Side-chain changes in a minibinder designed against a cyanobacterial diphosphokinase

Target sequence: MAILERTDWTAIAVALGSNLGNRVKHLQQAIAQLAALSSIRRLQVSPVYQTPPVGPPQPDYYNACAIAETCLAPHDLLQQLQAIEAAAGRERLQHWGPRTLDLDLLLYGDRQIQTPDLTVPHPYLTQRAFVLIPLAAIAPDWVEPVTGEAIATLAQRLDSTGIERLGSMEALAESP

Starting binder sequence: QISPEARAVLERWVREFLGRDPDELEDVERTDDRSSGRTWYSFYVGPWLYIADIARRELYAWDEETEQWVEVDLSR

Backbone model:
Amino acid sequence: MAILERTDWTAIAVALGSNLGNRVKHLQQAIAQLAALSSIRRLQVSPVYQTPPVGPPQPDYYNACAIAETCLAPHDLLQQLQAIEAAAGRERLQHWGPRTLDLDLLLYGDRQIQTPDLTVPHPYLTQRAFVLIPLAAIAPDWVEPVTGEAIATLAQRLDSTGIERLGSMEALAESP
Amino acid sequence: QISPEARAVLERWVREFLGRDPDELEDVERTDDRSSGRTWYSFYVGPWLYIADIARRELYAWDEETEQWVEVDLSR
Repeated sequence: MAILERTDWTAIAVALGSNLGNRVKHLQQAIAQLAALSSIRRLQVSPVYQTPPVGPPQPDYYNACAIAETCLAPHDLLQQLQAIEAAAGRERLQHWGPRTLDLDLLLYGDRQIQTPDLTVPHPYLTQRAFVLIPLAAIAPDWVEPVTGEAIATLAQRLDSTGIERLGSMEALAESP
Repeated sequence: QISPEARAVLERWVREFLGRDPDELEDVERTDDRSSGRTWYSFYVGPWLYIADIARRELYAWDEETEQWVEVDLSR
């Protein structure tokens, strides 16, 4: 396994979520940080979807997915994603609470990775409509390596009740 | 943004139900929830995060140990 060289670019998928405050702004800032990394290219972002939360009463989530290519090894990519999540909450370092932004690594090429700190494909990818539906909007023909099935096929099997497509981040941000 | 009236309610709840100084109330953010029609206010008191629906008189604290919102009893 070549780990060192930035000459190899690997397709990746990432899920984004936010449910407090200006949710669109939090997603947009995460995308901007991803786009600013020289180790990320060909970034494409799905529409934003509104999804109902699980558990006690709380605001709905806004969810999206992004696909891109990276020259980072899987654990280095994970560290960058974690840094972006941390930066979203950085101004309130002394505070406790849920993150204002969730970023999850969904897919890293066709690899299956199982380490204490990283599982790829994401362990709940095939079970979460709020992930598969946005992902299918931008990568319907990508193959999930554990099942061998297309993302669009996996998304069609799931109950999408309550999930609503809101539109592109650009369009939502420009609403007065 | 939070109206002065809504902020006064949150400050009263901080004093009466959280037993804290209302001056510790920080970073109030409004979230409008399309599916339920609810207006939520998130805020910090010291290091702790809360969400409130003033209209329904509901307050929840984030419990770091369970990673769940736990209702704060606002009944007298």

The target is 2-amino-4-hydroxy-6-hydroxymethyldihydropteridine diphosphokinase from Cyanophyceae, and the binder has 76 residues. The site consists mostly of target loops: the stretch around Gly21 with nearby helix residue Arg23, a proline-rich segment from Pro56 to Asp60, and a segment from Arg92 to Pro98. The binder meets these with its strands and their connecting loops. All structures and binding outcomes here are predicted, and none is measured. Each round alters the best binder so far, called the baseline.

1. Arg34Glu, Tyr44Glu and Leu49Phe are made together. In the binder, loop residue Arg34 grazes target Gln50, Tyr62 and Leu166, Tyr44 on strand 2 rests against target His95, and Leu49 on strand 3 covers target Gly97 and Pro98. Checked in silico, the combination looks like an upgrade and becomes the baseline. Glu34 has no steady partner, Glu44 only brushes target Arg90, and Phe49 keeps the leucine's partners. Binder Pro47, Trp48 and Glu64 gain contacts with target His95, while some others lapse, including the salt bridge from binder Asp27 to target Arg92. A flat ring may suit the glycine-proline surface, but no change can be credited alone.

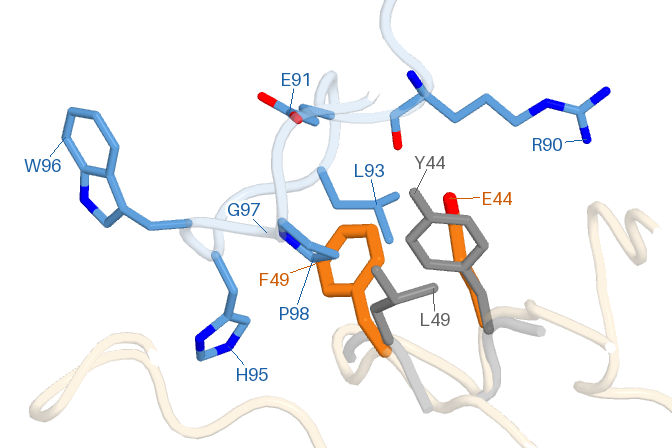
Leu49Phe and Tyr44Glu near target Arg90, His95, Gly97 and Pro98, with old side chains gray, new ones orange and target residues blue. Here and below, any dashes link polar atoms that lie close in one sampled model; the text goes by what most predictions agree on, which may be fewer bonds.

2. Asp27Asn removes the charge from a binder loop residue that forms a salt bridge with target Arg90. The change has no appreciable effect on predicted binding and is not kept. Asn27 makes no steady contact, and the newly gained contacts with target His95 disappear, so neither these nor the bridge seem essential.

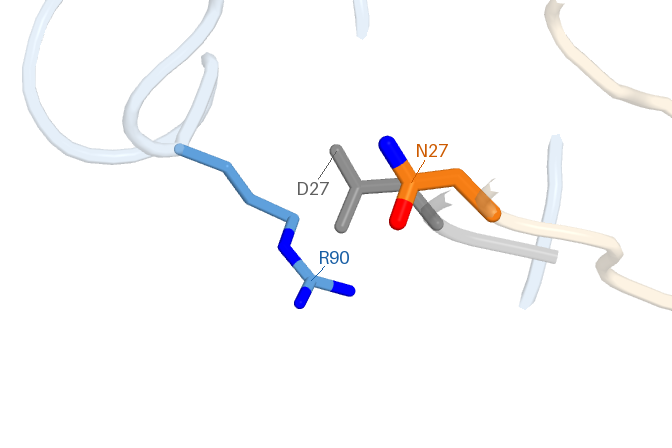
Asp27Asn beside target Arg90.

3. Glu29Ala and Arg30Ala on strand 1 accompany Gly46Arg in a loop. Binder Glu29 lies against target Gly21 and pairs with target Arg90, whereas binder Arg30 and Gly46 only skim target Gly21 and Leu93, respectively. With these changes in place, modelled binding is about the same as for the baseline, which stands. Both alanines graze target Gly21, Arg46 grazes target Gln94, and the contacts with target His95 again lapse. These positions appear peripheral, although opposing effects could cancel.

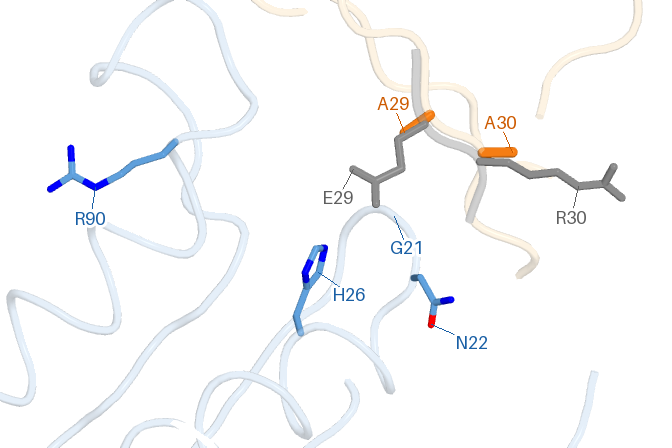
Glu29Ala and Arg30Ala near target Gly21, Asn22, His26 and Arg90.

4. Thr31Ser and Asp33Ile on strand 1 are combined with Trp40Asn on strand 2. Binder Thr31 hydrogen-bonds to the target Gly21 backbone and touches target Arg23 and Pro59. Binder Asp33 pairs with target Arg23, lies against target Pro59 and Asp60, and bonds to the latter's backbone, while binder Trp40 spans target Pro57 to Pro59. Carrying these changes, the predicted complex appears far less stable than the baseline, and they are dropped. The binder can no longer be placed reliably, so new contacts cannot be assigned. Losing a broad ring and polar anchoring together probably undermines the hold around target Pro59, but the individual effects are unresolved.

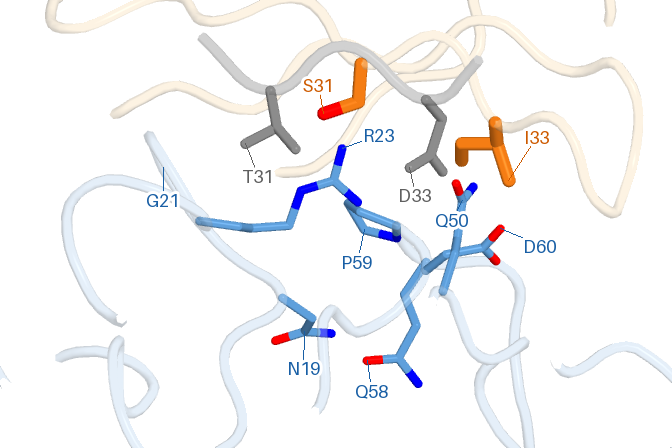
Asp33Ile and Thr31Ser with target Gly21, Arg23, Pro59 and Asp60.

5. Pro47Gly replaces a rigid binder loop residue that leans on target His95. The change seems not to matter for computed binding and is set aside. Gly47 scarcely reaches the histidine, and binder Asp27 regains its salt bridge with target Arg92. The proline contact is probably minor, or its loss is offset.

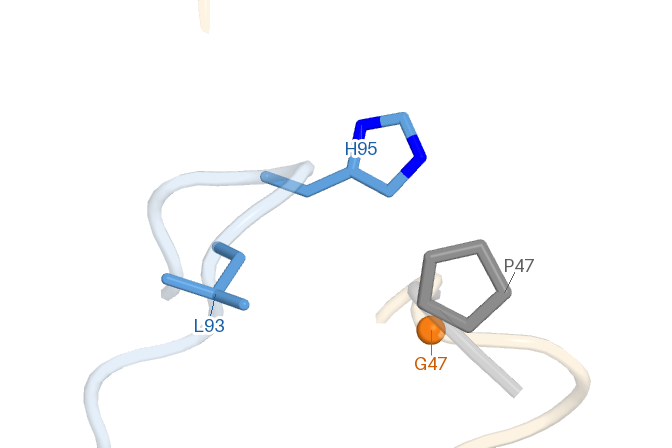
Pro47Gly beside target Leu93 and His95.

6. Ile51Phe enlarges a strand 3 residue that sits against target Gln58. In silico, this looks like a large downgrade, and the baseline keeps isoleucine. Phe51 touches target Leu20, Gln58 and Pro59, and binder Asp27 pairs with target Arg92. The added contacts do not explain the result; one possibility is that the rigid ring crowds a closely fitted part of the interface.

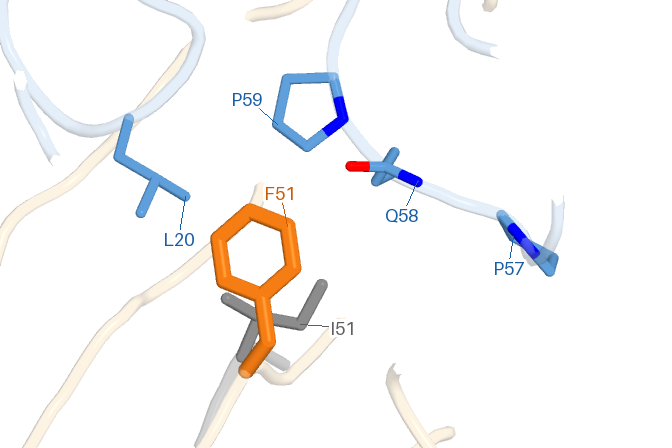
Ile51Phe among target Leu20, Pro57, Gln58 and Pro59.

7. Phe49Trp enlarges the strand 3 ring lying over target Gly97 and Pro98. The change leaves predicted binding essentially unaltered and is not adopted. Trp49 keeps those partners and also reaches target Arg92, His95 and Trp96, suggesting that wider coverage of this loop adds little.

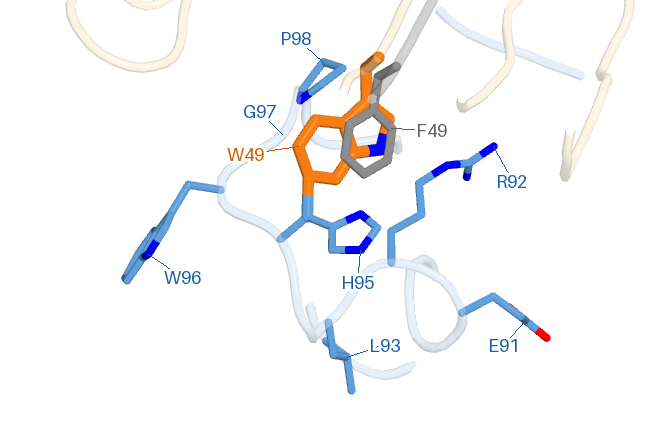
Phe49Trp with target Arg92, His95, Trp96, Gly97 and Pro98.

8. Trp62Tyr alters a strand 4 residue that covers target Gly97 and Pro98 and hydrogen-bonds to the target Trp96 backbone. With tyrosine in place, binding is expected to match the baseline, which is retained. Tyr62 loses the hydrogen bond but preserves the packing, so the aromatic face is probably the more useful feature.

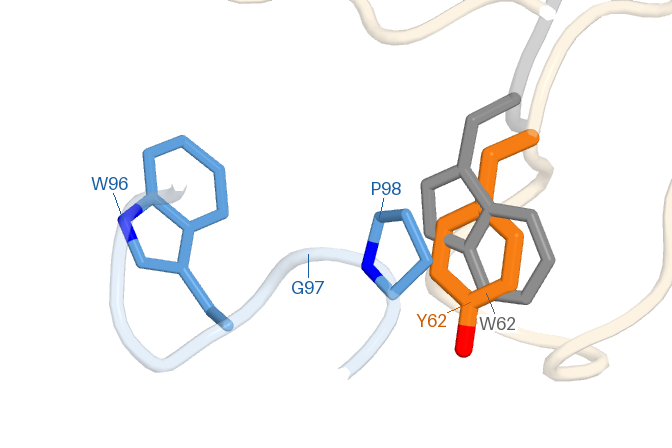
Trp62Tyr beside target Trp96, Gly97 and Pro98.

9. Phe49Tyr adds a hydroxyl to the strand 3 ring that meets target Gly97 and Pro98. The modelled complex appears as stable as the baseline, and phenylalanine stays. Tyr49 holds the same surface and extends to target Arg90 and Arg92. Since phenylalanine, tryptophan and tyrosine fare alike, their shared packing seems sufficient.

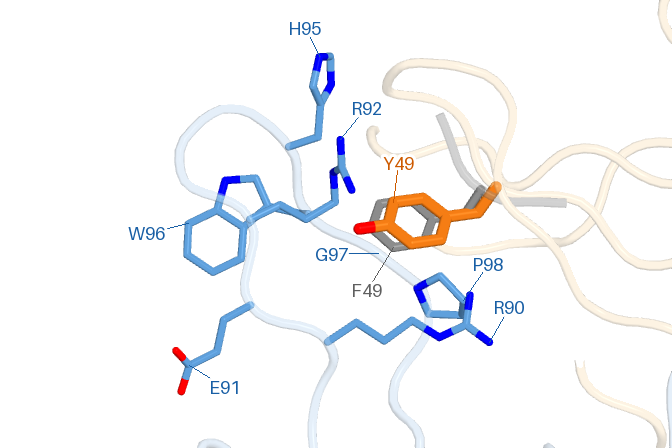
Phe49Tyr with target Arg90, Arg92, Gly97 and Pro98.

10. Glu29Arg, Tyr60Ser and Glu64Lys reverse two charges and remove a ring. Binder Glu29 contacts target Gly21 and Arg90, binder Tyr60 on strand 4 rests on target Pro57, and binder loop residue Glu64 touches and hydrogen-bonds to target His95 and Trp96. The set seems to make no difference to predicted binding and is not carried forward. The binder shifts, bringing its Asp27, Arg29, Ser42 and Glu44 against target Gln94. Ser60 bonds to the target Pro57 backbone and Lys64 stays on target Trp96, while contacts with target His95 and a bond from binder Ser35 to target Asp60 are lost. Gains and losses may balance.

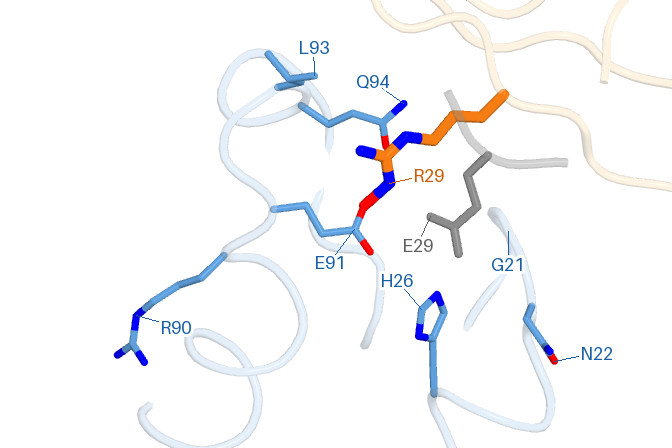
Glu29Arg near target Gly21, Arg90 and Gln94.

11. Trp69Tyr shrinks a strand 5 ring that touches target Gln58 and Pro98. Evaluated computationally, it looks like an upgrade and enters the baseline. Tyr69 lies against target Pro56 and Gln58. Binder Phe49 trades target Gly97 for target Leu20, and binder Pro47 and Trp48 leave target His95. The smaller ring may let the strands settle more comfortably against the proline-rich segment.

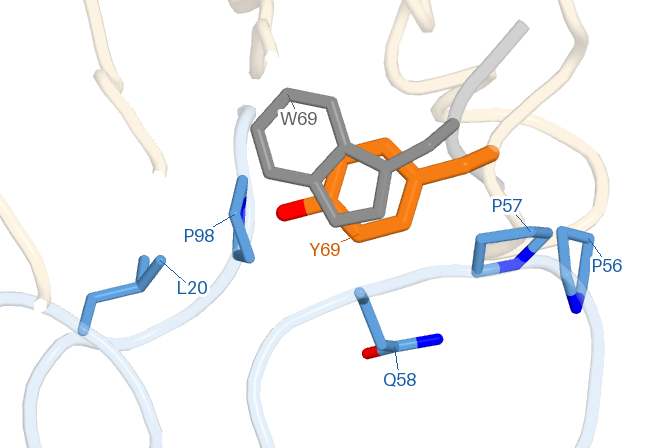
Trp69Tyr with target Leu20, Pro56, Gln58 and Pro98.

12. Asp27Gln puts a longer, neutral side chain at a loop position that now only brushes target Arg90. The change has no evident effect on modelled binding and is not kept. Gln27 hydrogen-bonds to that arginine, and binder Glu64 to the target Gly97 backbone. Salt bridges from binder Glu26 to target Arg92 and from binder Glu44 to target Arg90 disappear, suggesting an even exchange of polar contacts.

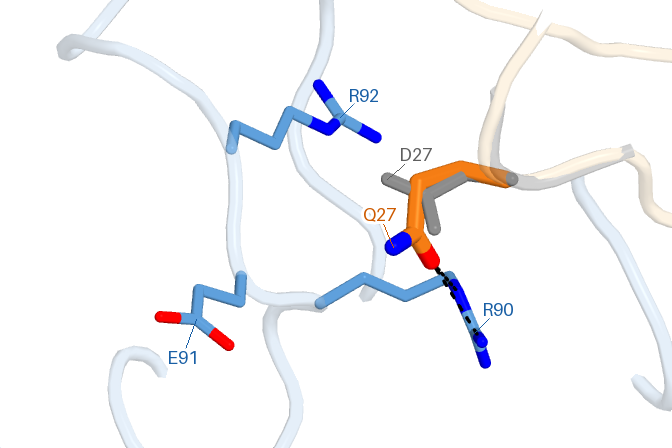
Asp27Gln beside target Arg90, Glu91 and Arg92.

13. Glu64Asp shortens the acidic loop residue resting on target Trp96. With aspartate in place, predicted binding is about level with the baseline, which is unchanged. Asp64 still meets the tryptophan, although binder Glu44 loses its bridge to target Arg90. Side-chain length seems unimportant here.

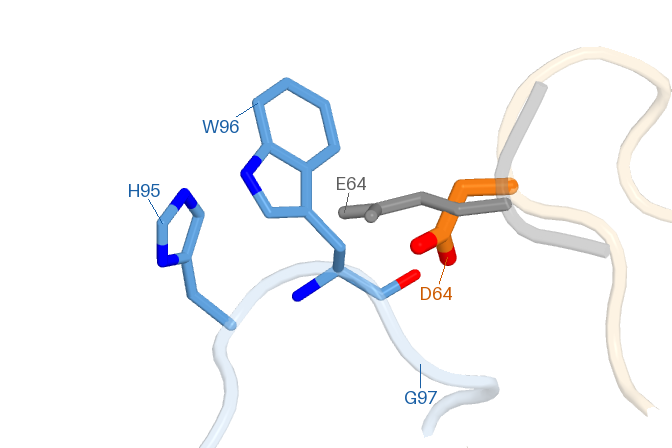
Glu64Asp near target His95, Trp96 and Gly97.

14. Glu64Ala removes the acid altogether from the same neighbor of target Trp96. The computed complex appears as stable as the baseline, so glutamate remains. Ala64 keeps the contact, and the bridge from binder Glu44 to target Arg90 again lapses. Neither that bridge nor a charge at binder position 64 appears necessary.

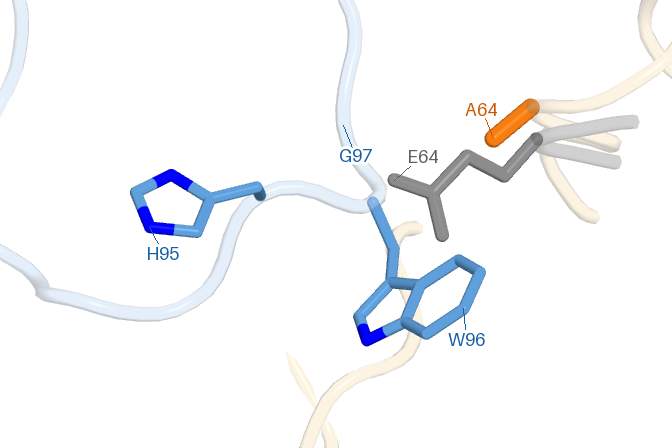
Glu64Ala near target His95, Trp96 and Gly97.

15. Trp62Val puts a small branched side chain in place of the strand 4 ring covering target Gly97 and Pro98. The change seems to hurt predicted binding and is rejected. Val62 reaches only the proline, and binder Glu26 and Glu44 lose their salt bridges. Given that tyrosine is tolerated, this position probably needs a broad face to lie along the backbone that glycine leaves exposed.

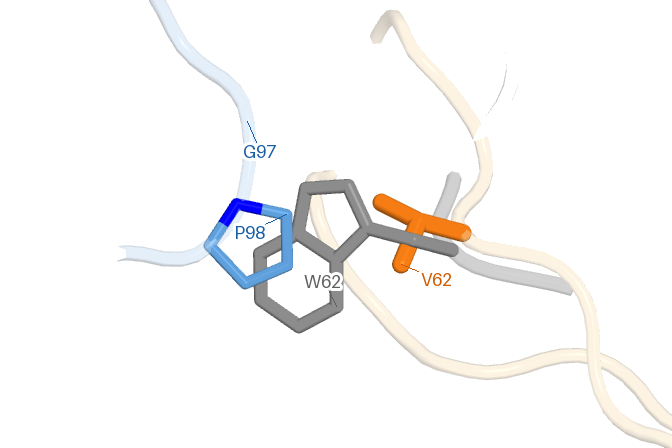
Trp62Val beside target Gly97 and Pro98.

16. Asp33Ser alters a strand 1 residue that pairs with target Arg23, touches target Pro59 and bonds to the target Asp60 backbone, close to that residue's negative side chain. Checked in silico, it looks like an upgrade and becomes the baseline. Ser33 gives up the salt bridge, keeps the proline contact and backbone bond, and adds a hydrogen bond to the target Asp60 side chain. Binder Glu34 now meets target Gln50 and bonds through its backbone to target Asp60, though its own charge comes near that acid. Binder Ser35 loses a bond to target Gln50, and binder Tyr69 leaves target Pro56. Replacing a repulsive acid with a hydrogen-bond donor is the likely benefit.

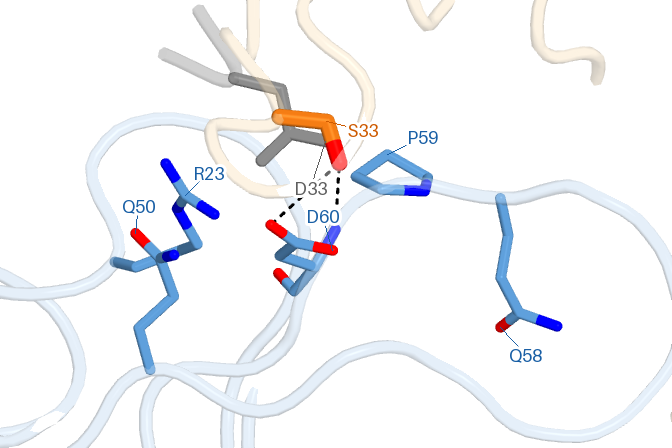
Asp33Ser with target Arg23, Gln50, Pro59 and Asp60.

17. Glu34Phe replaces the loop acid near target Asp60, which now forms a salt bridge with target Arg23, touches target Gln50 and hydrogen-bonds to target Tyr62. The change weakens predicted binding and is discarded. Phe34 keeps the glutamine contact and the backbone bond to target Asp60 but loses the arginine and tyrosine, while binder Glu44 gains target His95. The glutamate's polar interactions apparently outweigh the cost of a nearby like charge.

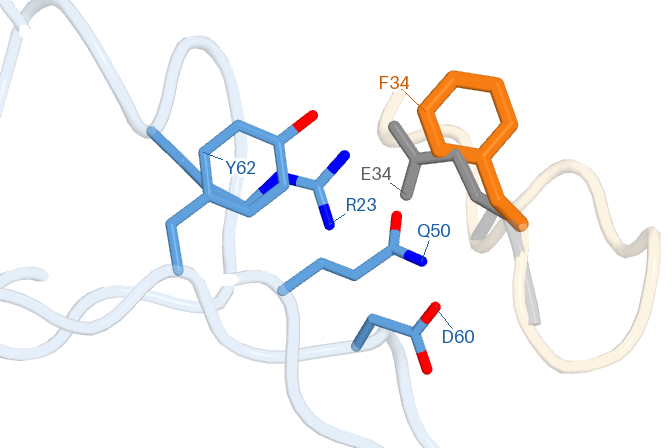
Glu34Phe among target Arg23, Gln50, Asp60 and Tyr62.

18. Ile51Leu moves the branch point of the strand 3 side chain lying against target Gln58. With leucine in place, modelled binding is about the same as for the baseline, and isoleucine stays. Leu51 touches target Gln58 and Pro59. Together with the phenylalanine result, this suggests that size matters more here than branching.

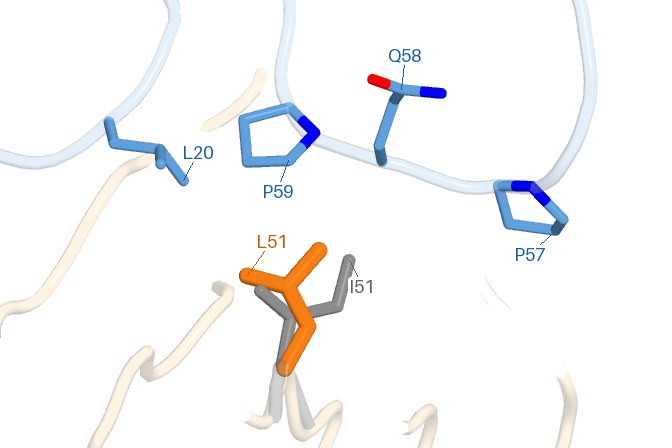
Ile51Leu among target Leu20, Pro57, Gln58 and Pro59.

The best design is the baseline from round 16, carrying Asp33Ser, Arg34Glu, Tyr44Glu, Leu49Phe and Trp69Tyr. It is predicted to bind far better than the starting binder, with a confidently modelled interface.

Final binder sequence: QISPEARAVLERWVREFLGRDPDELEDVERTDSESSGRTWYSFEVGPWFYIADIARRELYAWDEETEQYVEVDLSR

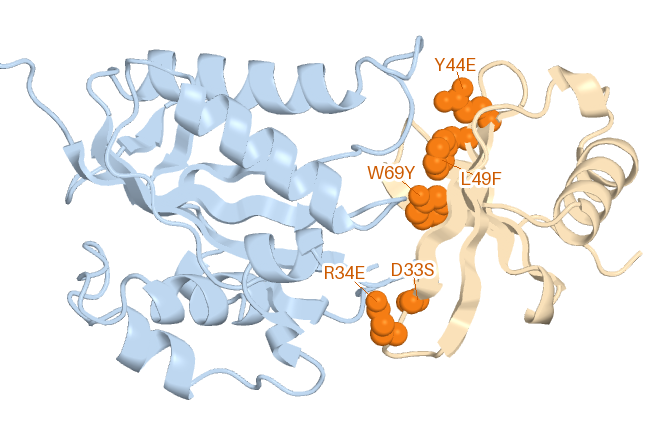
The final complex, with the target pale blue, the binder pale orange and side chains that differ from the start as orange spheres.

The predictions favor a polar run along binder positions 31 to 35, facing target Gly21, Arg23 and Asp60. At binder position 33, a small neutral hydrogen-bond donor does better than an acid. At position 34, glutamate, which reaches target Arg23 and Tyr62, does better than phenylalanine. Binder Thr31 and Trp40 pack around target Pro59 and are prudent to retain, although neither is tested alone.

Across the remaining strands, the predictions favor isoleucine or leucine at binder position 51 and tyrosine over tryptophan at 69, both against target Gln58. Over target Pro98, they favor tryptophan or tyrosine at binder position 62 and accept phenylalanine, tyrosine or tryptophan at 49. Binder positions 27, 47 and 64 are tolerant, and individual contacts with target Arg90, Arg92 and His95 seem dispensable. The changes to avoid are a bulky ring at binder position 51, a small side chain such as valine at 62, a nonpolar ring at 34, and the combined loss of the side chains anchoring 31, 33 and 40.